Editing a minibinder against a NUMOD4 domain-containing protein

The starting design was a three-helix minibinder of 90 residues, lying with its second helix along the target, a NUMOD4 domain-containing protein from Bacteroidota. All structures and binding effects here were computed rather than measured.

The target sequence: MPQIRIYPNEQFKEIEFDYSLKLRYAISNKGRLISFSENIEDCRLLKGSLSDGYPIFSFRIKKDGKSISKCLFLYKLVAQYFIPKQSEDQTYVLHLDHSRNNDDINNLRWATKAEMIEHRNNSPNIIQARKNLIEHNLKADGRKLTITKVMLIKKILARPEQKTRLKMIAKQFGVSEMQIRRIASGENWGHIKI

The starting binder: GEEKESESELIFEYLVRLYIQIMERIDRYEEEGKEDSFAVVRFEKALEDAEILTESFKSVLSPDMKIFLKELFKEVKRKLEKFKEKAEEQ

Helix 2 ran from the target's strands, met by binder Phe38, Val41 and Lys45, to a target helix, met by binder Ile52. Helices 1 and 3 made lighter contact. Throughout, edited residues are the binder's, and the partners they touch are the target's.

The first mutant was Phe38Tyr+Lys45Phe+Ser56Leu+Gln90Trp. On helix 2, Phe38 had rested on the strands around Ile56 and Cys71, Lys45 lay against Tyr54, Phe73 and Tyr75, and Ser56 hydrogen-bonded to the Ile117 backbone. The terminal Gln90 grazed Lys66. Computationally, this mutant bound far less favorably than the start. It could not be placed reliably, so no contacts explain the loss.

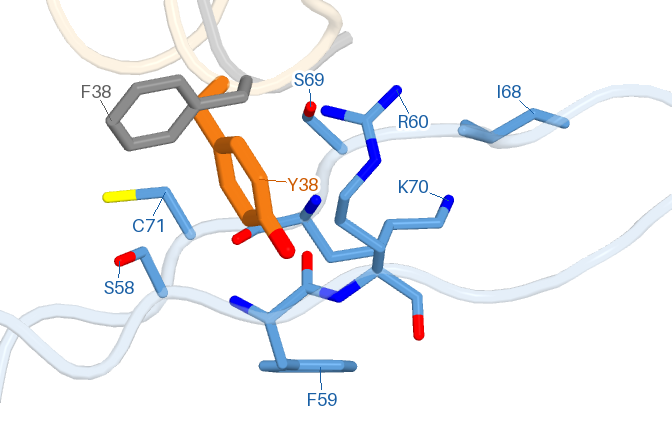
Phe38Tyr is overlaid on the earlier pose near target Ser58, Ser69 and Cys71, with the old side chain gray, the new one orange and target residues blue. Only one of the repeated predictions is pictured each time, with dashes for its possible hydrogen bonds; only those that persist from model to model count as bonds in the text.

Leu10Gln+Ser37Glu+Phe38Leu+Arg42Gln changed a helix 1 contact with Leu133, the ring on the strands, and the hydrogen bonds from Ser37 to Ser69 and Arg42 to Ser51. It seemed to leave predicted affinity intact, and was not kept. Glu37 lay against Ser69 and Lys70, Leu38 retained only Cyst71's company, and both glutamines hardly reached the target. New helix 3 contacts may have compensated.

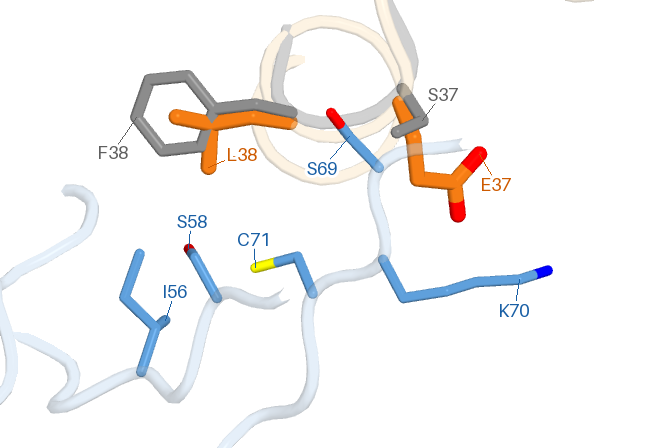
Phe38Leu+Ser37Glu is shown near target Ser69, Lys70 and Cys71, with the old binder overlaid on the new pose.

Phe12Tyr+Lys45Met+Asp49Ile+Ser56Trp replaced the unengaged Phe12 and three helix 2 residues hydrogen-bonded to Tyr75, Tyr54 and Ile117, respectively. My reading of the prediction was much weaker binding. No dependable pose emerged, perhaps because hydrophobic side chains could not replace those polar links.

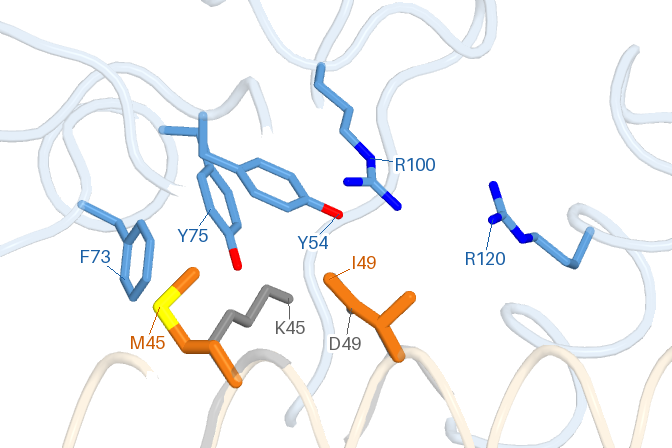
Lys45Met+Asp49Ile is overlaid on the earlier pose near target Tyr54, Phe73 and Tyr75.

Glu7Tyr+Asp49Leu+Ser56His+Phe68Tyr revisited the bonds to Tyr54 and Ile117, along with Glu7's salt bridge to Arg130 and Phe68's contact with Leu152. The predicted consequence for complex formation was a large loss, again without a reliable pose. Every mutant enlarging Ser56 had fared badly, suggesting limited room there, though that edit never came alone.

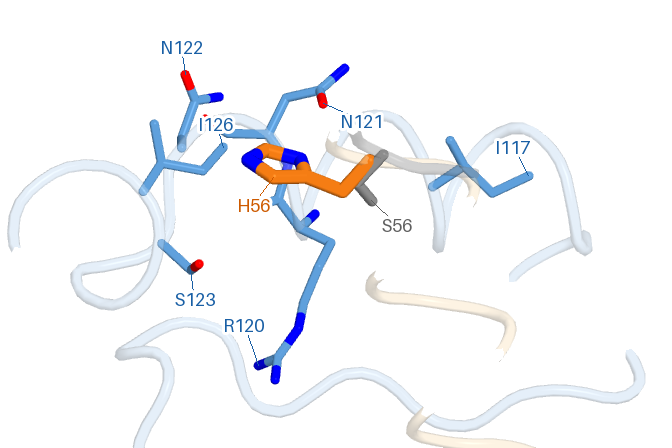
Ser56His is overlaid on the earlier pose near target Ile117, Arg120 and Asn121.

In Phe12Lys+Arg25Trp+Glu51Met+Leu53Tyr, Arg25 had paired with Asp52 and Glu51 with Lys113, while Leu53 brushed Arg120 and Phe12 had no partner. Applied to the start, these edits disfavored predicted binding. The placement was uncertain, but giving up complementary charges was a plausible cause.

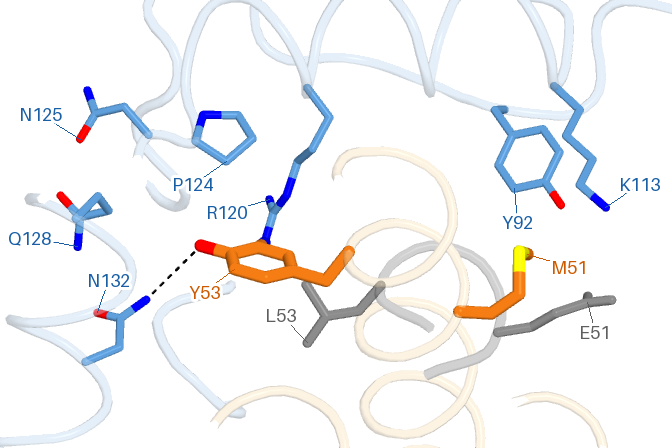
Leu53Tyr+Glu51Met is shown with target Tyr92, Lys113 and Arg120.

Next came Leu10Ile+Asp36Thr+Ile52Leu+Phe68Met. Ile52 had nestled among Tyr92, Lys113, Met116, Ile117 and Arg120. Leu10 touched Leu133, Phe68 touched Leu152, and the loop residue Asp36 skimmed Ser69. According to the structural model, binding was about unchanged, so the start stayed. The pose shifted, with Leu52 retaining Tyr92, Met116 and Arg120. New helix 1 contacts around target Thr148 perhaps offset packing lost by binder Phe38.

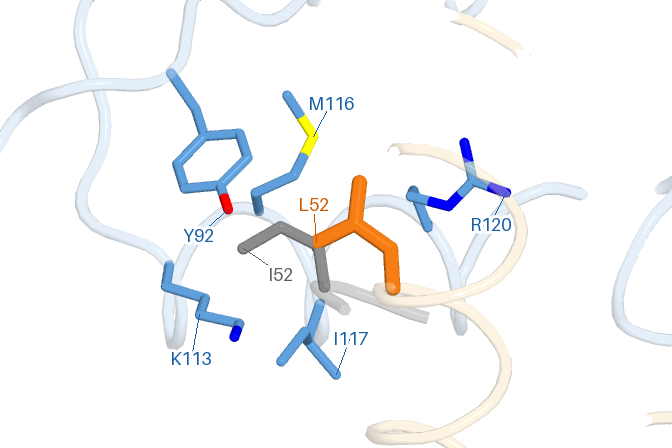
Ile52Leu is shown among target Tyr92, Met116 and Arg120.

Val16Phe+Lys45Glu changed a helix 1 valine with no steady partner and the lysine lying across Tyr54, Phe73 and Tyr75. Computationally, it bound far worse than the start, and no trustworthy pose resulted. Lysine's long, positively tipped chain suits aromatic faces better than glutamate does, and every mutant replacing Lys45 lost heavily, though always with other edits aboard.

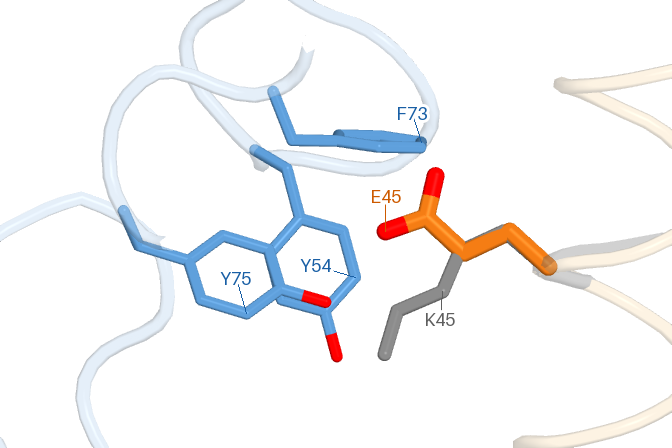
Lys45Glu is overlaid on the earlier pose beside target Tyr54, Phe73 and Tyr75.

Ser37Gly+Val41Leu altered the beginning of helix 2, where the serine bonded to Ser69 and the valine touched Phe73. The pair seemed to enhance predicted affinity greatly, and became the best design so far. Gly37 bonded to Ser69 through its backbone, while Leu41 spread across Ile56, Cys71, Leu72 and Phe73. Binder Phe38 rearranged its contacts, and binder Glu88 gained a salt bridge to Lys70. The helix probably sat better on the strands, though neither edit can take sole credit.

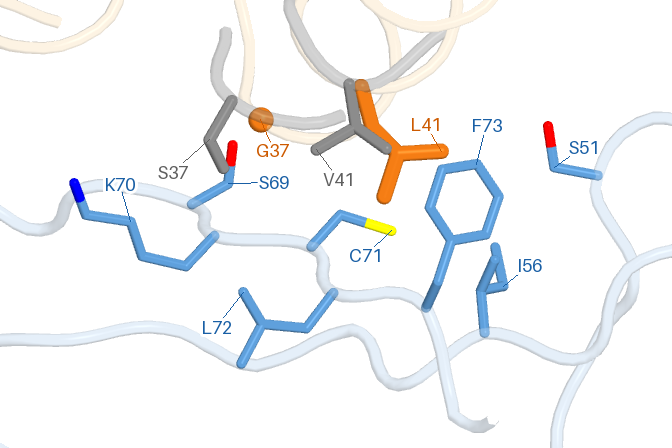
Val41Leu+Ser37Gly is shown near target Ser69, Cys71 and Phe73, with the old binder overlaid on the new pose.

On that background came Leu10Ile+Phe38Arg+Ile52Leu+Glu55Asp. Leu10 now touched Asn137, Phe38 touched Ser51 and Ile56, Ile52 occupied the Met116 pocket, and Glu55 leaned on Ile117. My guess from the prediction was stronger binding, and all four edits were carried forward. Ile10 added Leu133 and Leu138, Arg38 hydrogen-bonded to the Leu50 backbone while packing against Ile56 and Cys71, and Leu52 kept the pocket. Asp55 paired with Lys113, and binder Arg42 with Asp52. Adding polar links while preserving packing probably helped.

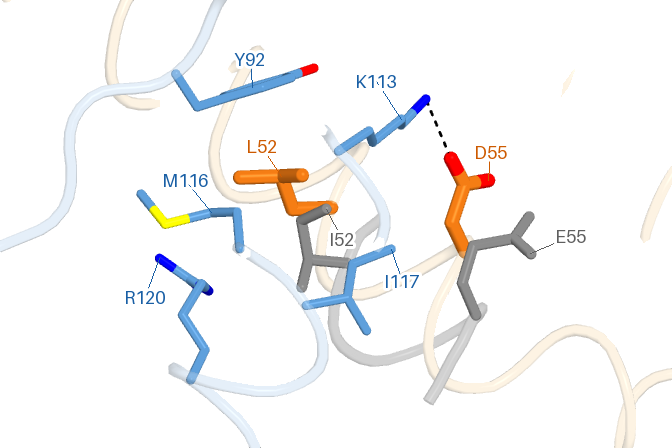
Ile52Leu+Glu55Asp is shown with target Lys113, Met116 and Ile117.

Leu18Gln+Arg42Lys changed a helix 1 leucine without steady contact and the arginine paired with Asp52. For predicted complex formation it made no real difference, and it was set aside. Gln18 stayed unengaged and Lys42 kept the salt bridge, suggesting that either positive residue served.

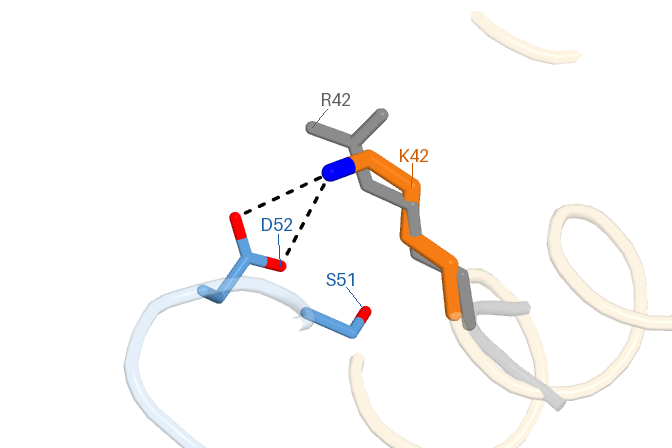
Arg42Lys is shown beside target Ser51 and Asp52.

In Glu13Ile+Phe68Met, the helix 1 glutamate had grazed Thr146 and Thr148, and the helix 3 phenylalanine rested on Lys155. Applied to the best design so far, the pair was predicted to be neutral and was not retained. The binder shifted, bringing Ile13 to Lys149 and Met68 to Ile169 and Gln172, apparently trading one arrangement for an equivalent one.

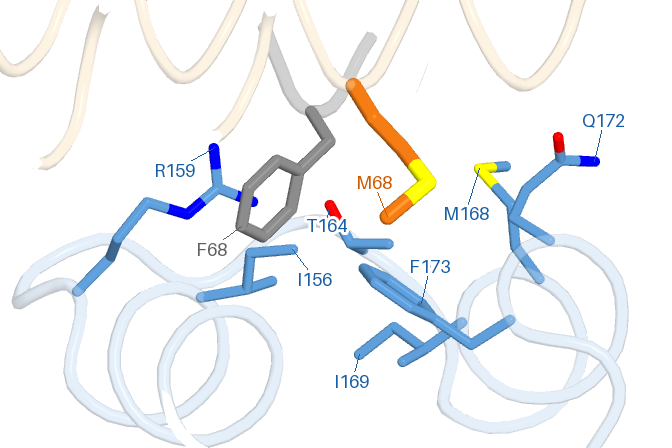
Phe68Met is shown with target Met168, Ile169 and Gln172.

Arg38Phe+Leu41Lys+Phe68Leu+Glu88Tyr involved Arg38's bond to Leu50, Leu41's packing around Phe73, Phe68's contact with Lys155 and Glu88's bridge to Lys70. According to the structural model, binding decreased sharply, leaving no credible pose. Since phenylalanine had served at position 38 before, I suspect the charge placed on a hydrophobic patch at 41, or the lost salt bridge.

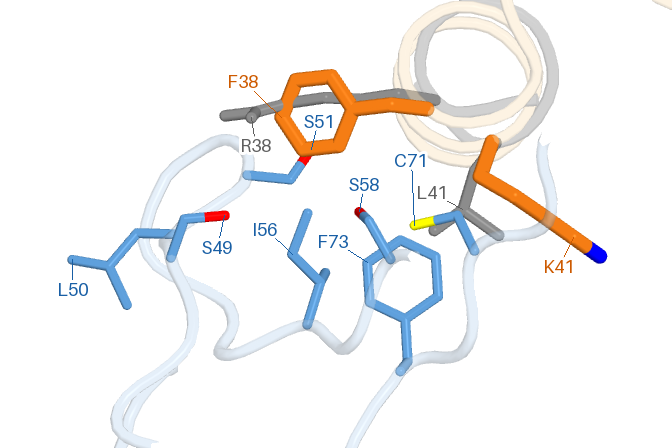
Arg38Phe+Leu41Lys is shown with target Leu50, Ile56, Cys71 and Phe73.

In Glu9Arg+Glu13Ile+Phe57Glu+Met65Gln, Phe57 had lain against Arg130, Glu13 skimmed Thr146 and Thr148, and the others lacked steady partners. Computationally, this mutant bound more favorably and became the best design so far. In a shifted pose, Glu57 formed a salt bridge with Arg130, Ile13 met Phe173, Arg9 packed against Gln172, and Gln65 hydrogen-bonded to that same residue. Helices 1 and 3 probably gained a better grip, though Glu13Ile had brought no gain in its earlier pairing.

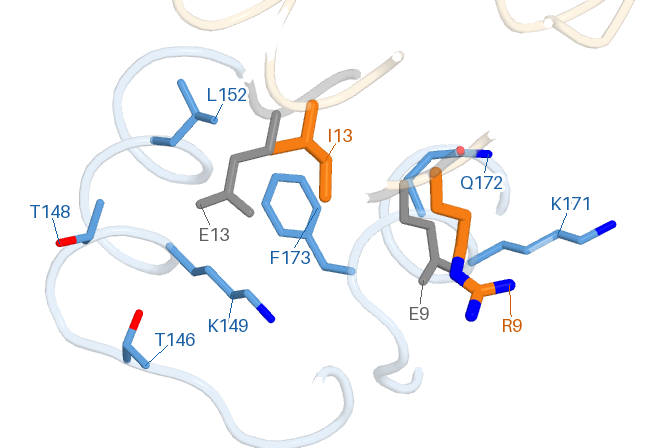
Glu13Ile+Glu9Arg is shown with target Thr148, Gln172 and Phe173.

Ser6Arg+Leu41Ala changed a helix 1 serine brushing Leu138 and the leucine on Cys71, Leu72 and Phe73. Predicted affinity seemed intact, and the edits were not adopted. Arg6 bonded to the backbones of Asn137 and Leu138, while Ala41 still touched Cys71 and Phe73. Either leucine's bulk was dispensable or the arginine made up for it.

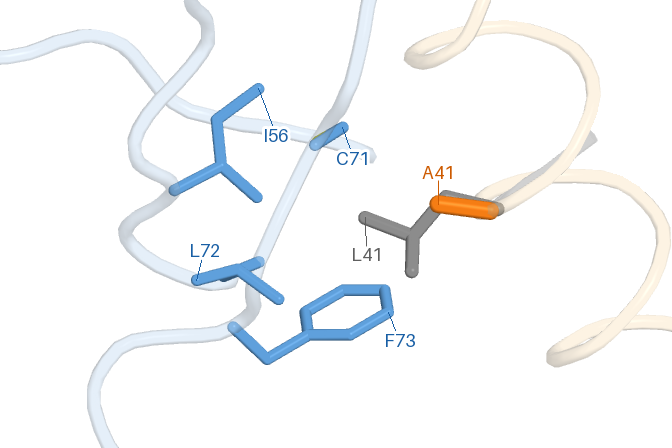
Leu41Ala is shown with target Ile56, Cys71, Leu72 and Phe73.

Ile20Tyr+Gly37His enlarged a helix 1 residue resting on Lys155 and Ile156, and the glycine bonded to Ser69. I took the prediction to mean weaker binding. Both new residues hydrogen-bonded to the backbones of those partners, but binder Arg9 left Gln172 and, while pairing with Asp141, approached the like-charged Lys149. That repulsion and lost helix 1 packing may have outweighed the new bonds.

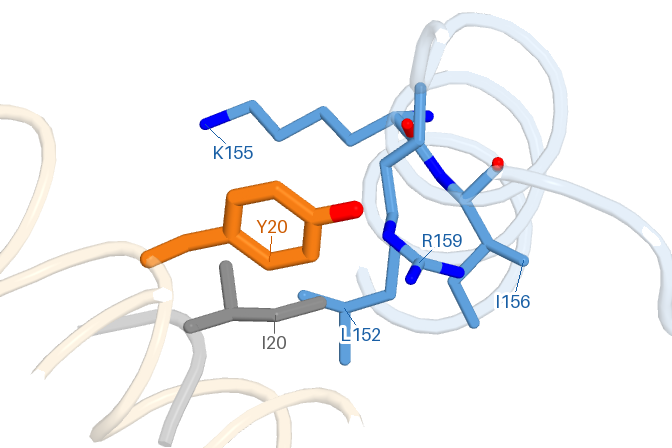
Ile20Tyr is shown with target Lys155, Ile156 and Arg159.

In Glu7Val+Asp64Glu+Phe68Glu+Glu75Tyr, Glu7 had paired with Arg130. On helix 3, Asp64 grazed Met168, Phe68 covered Met168 and Ile169, and Glu75 paired with Arg159 near the like-charged Glu161. The predicted effect on complex formation was negligible, so the best design so far stood. Val7 touched Ile134, Glu64 touched Met168, and Tyr75 lay against Arg159 and Pro160. Glu68 took over the bridge to Arg159, which perhaps helped balance the losses.

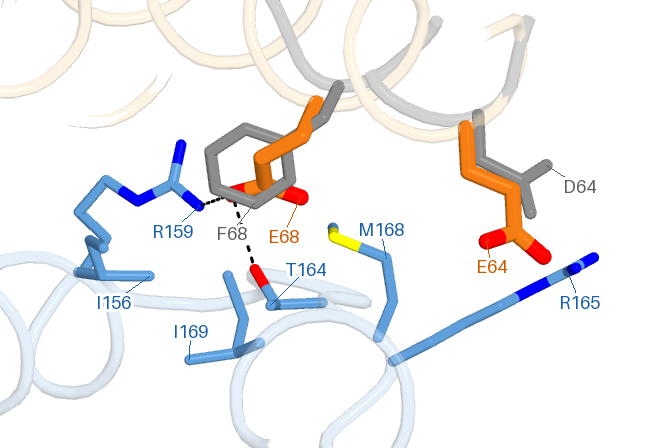
Phe68Glu+Asp64Glu is shown with target Arg159, Thr164 and Met168.

The best design overall thus combined Ser37Gly+Val41Leu, Leu10Ile+Phe38Arg+Ile52Leu+Glu55Asp and Glu9Arg+Glu13Ile+Phe57Glu+Met65Gln. It was predicted to bind far better than the start, with a confidently modelled interface.

Its sequence: GEEKESESRIIFIYLVRLYIQIMERIDRYEEEGKEDGRAVLRFEKALEDAELLTDSEKSVLSPDQKIFLKELFKEVKRKLEKFKEKAEEQ

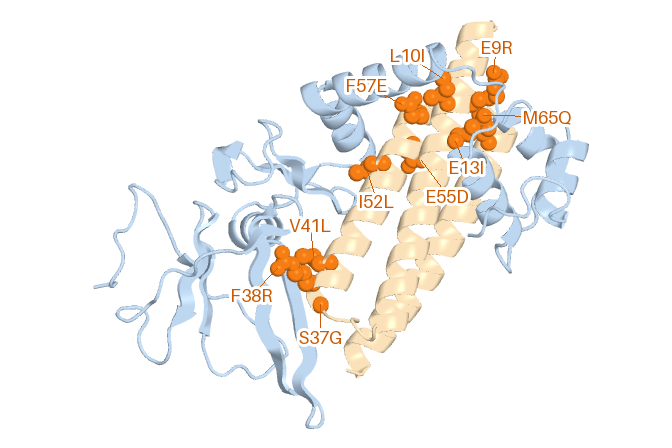
The final complex shows the target in pale blue and the binder in pale orange, with side chains that differ from the start as orange spheres.

So what did this target want? The predictions favored helix 2 seated on the target's strands, with binder Gly37, an uncharged aliphatic residue at 41, Arg38 reaching the target backbone, a positive charge at 42 for target Asp52, and Lys45 across the aromatic patch. Farther along, they favored leucine or isoleucine at 52, with acidic residues at 51 and 55 for target Lys113 and at 57 for target Arg130. Binder Ile10, Ile13, Arg9 and Gln65 extended the interface onto the target's helices, while position 68 tolerated varied chemistry.

The predictions disfavored mutants that replaced binder Lys45, made Asp49 hydrophobic, enlarged Ser56, put lysine at 41 or combined Tyr20 with His37. Because edits always came in groups, each of these preferences remains an inference.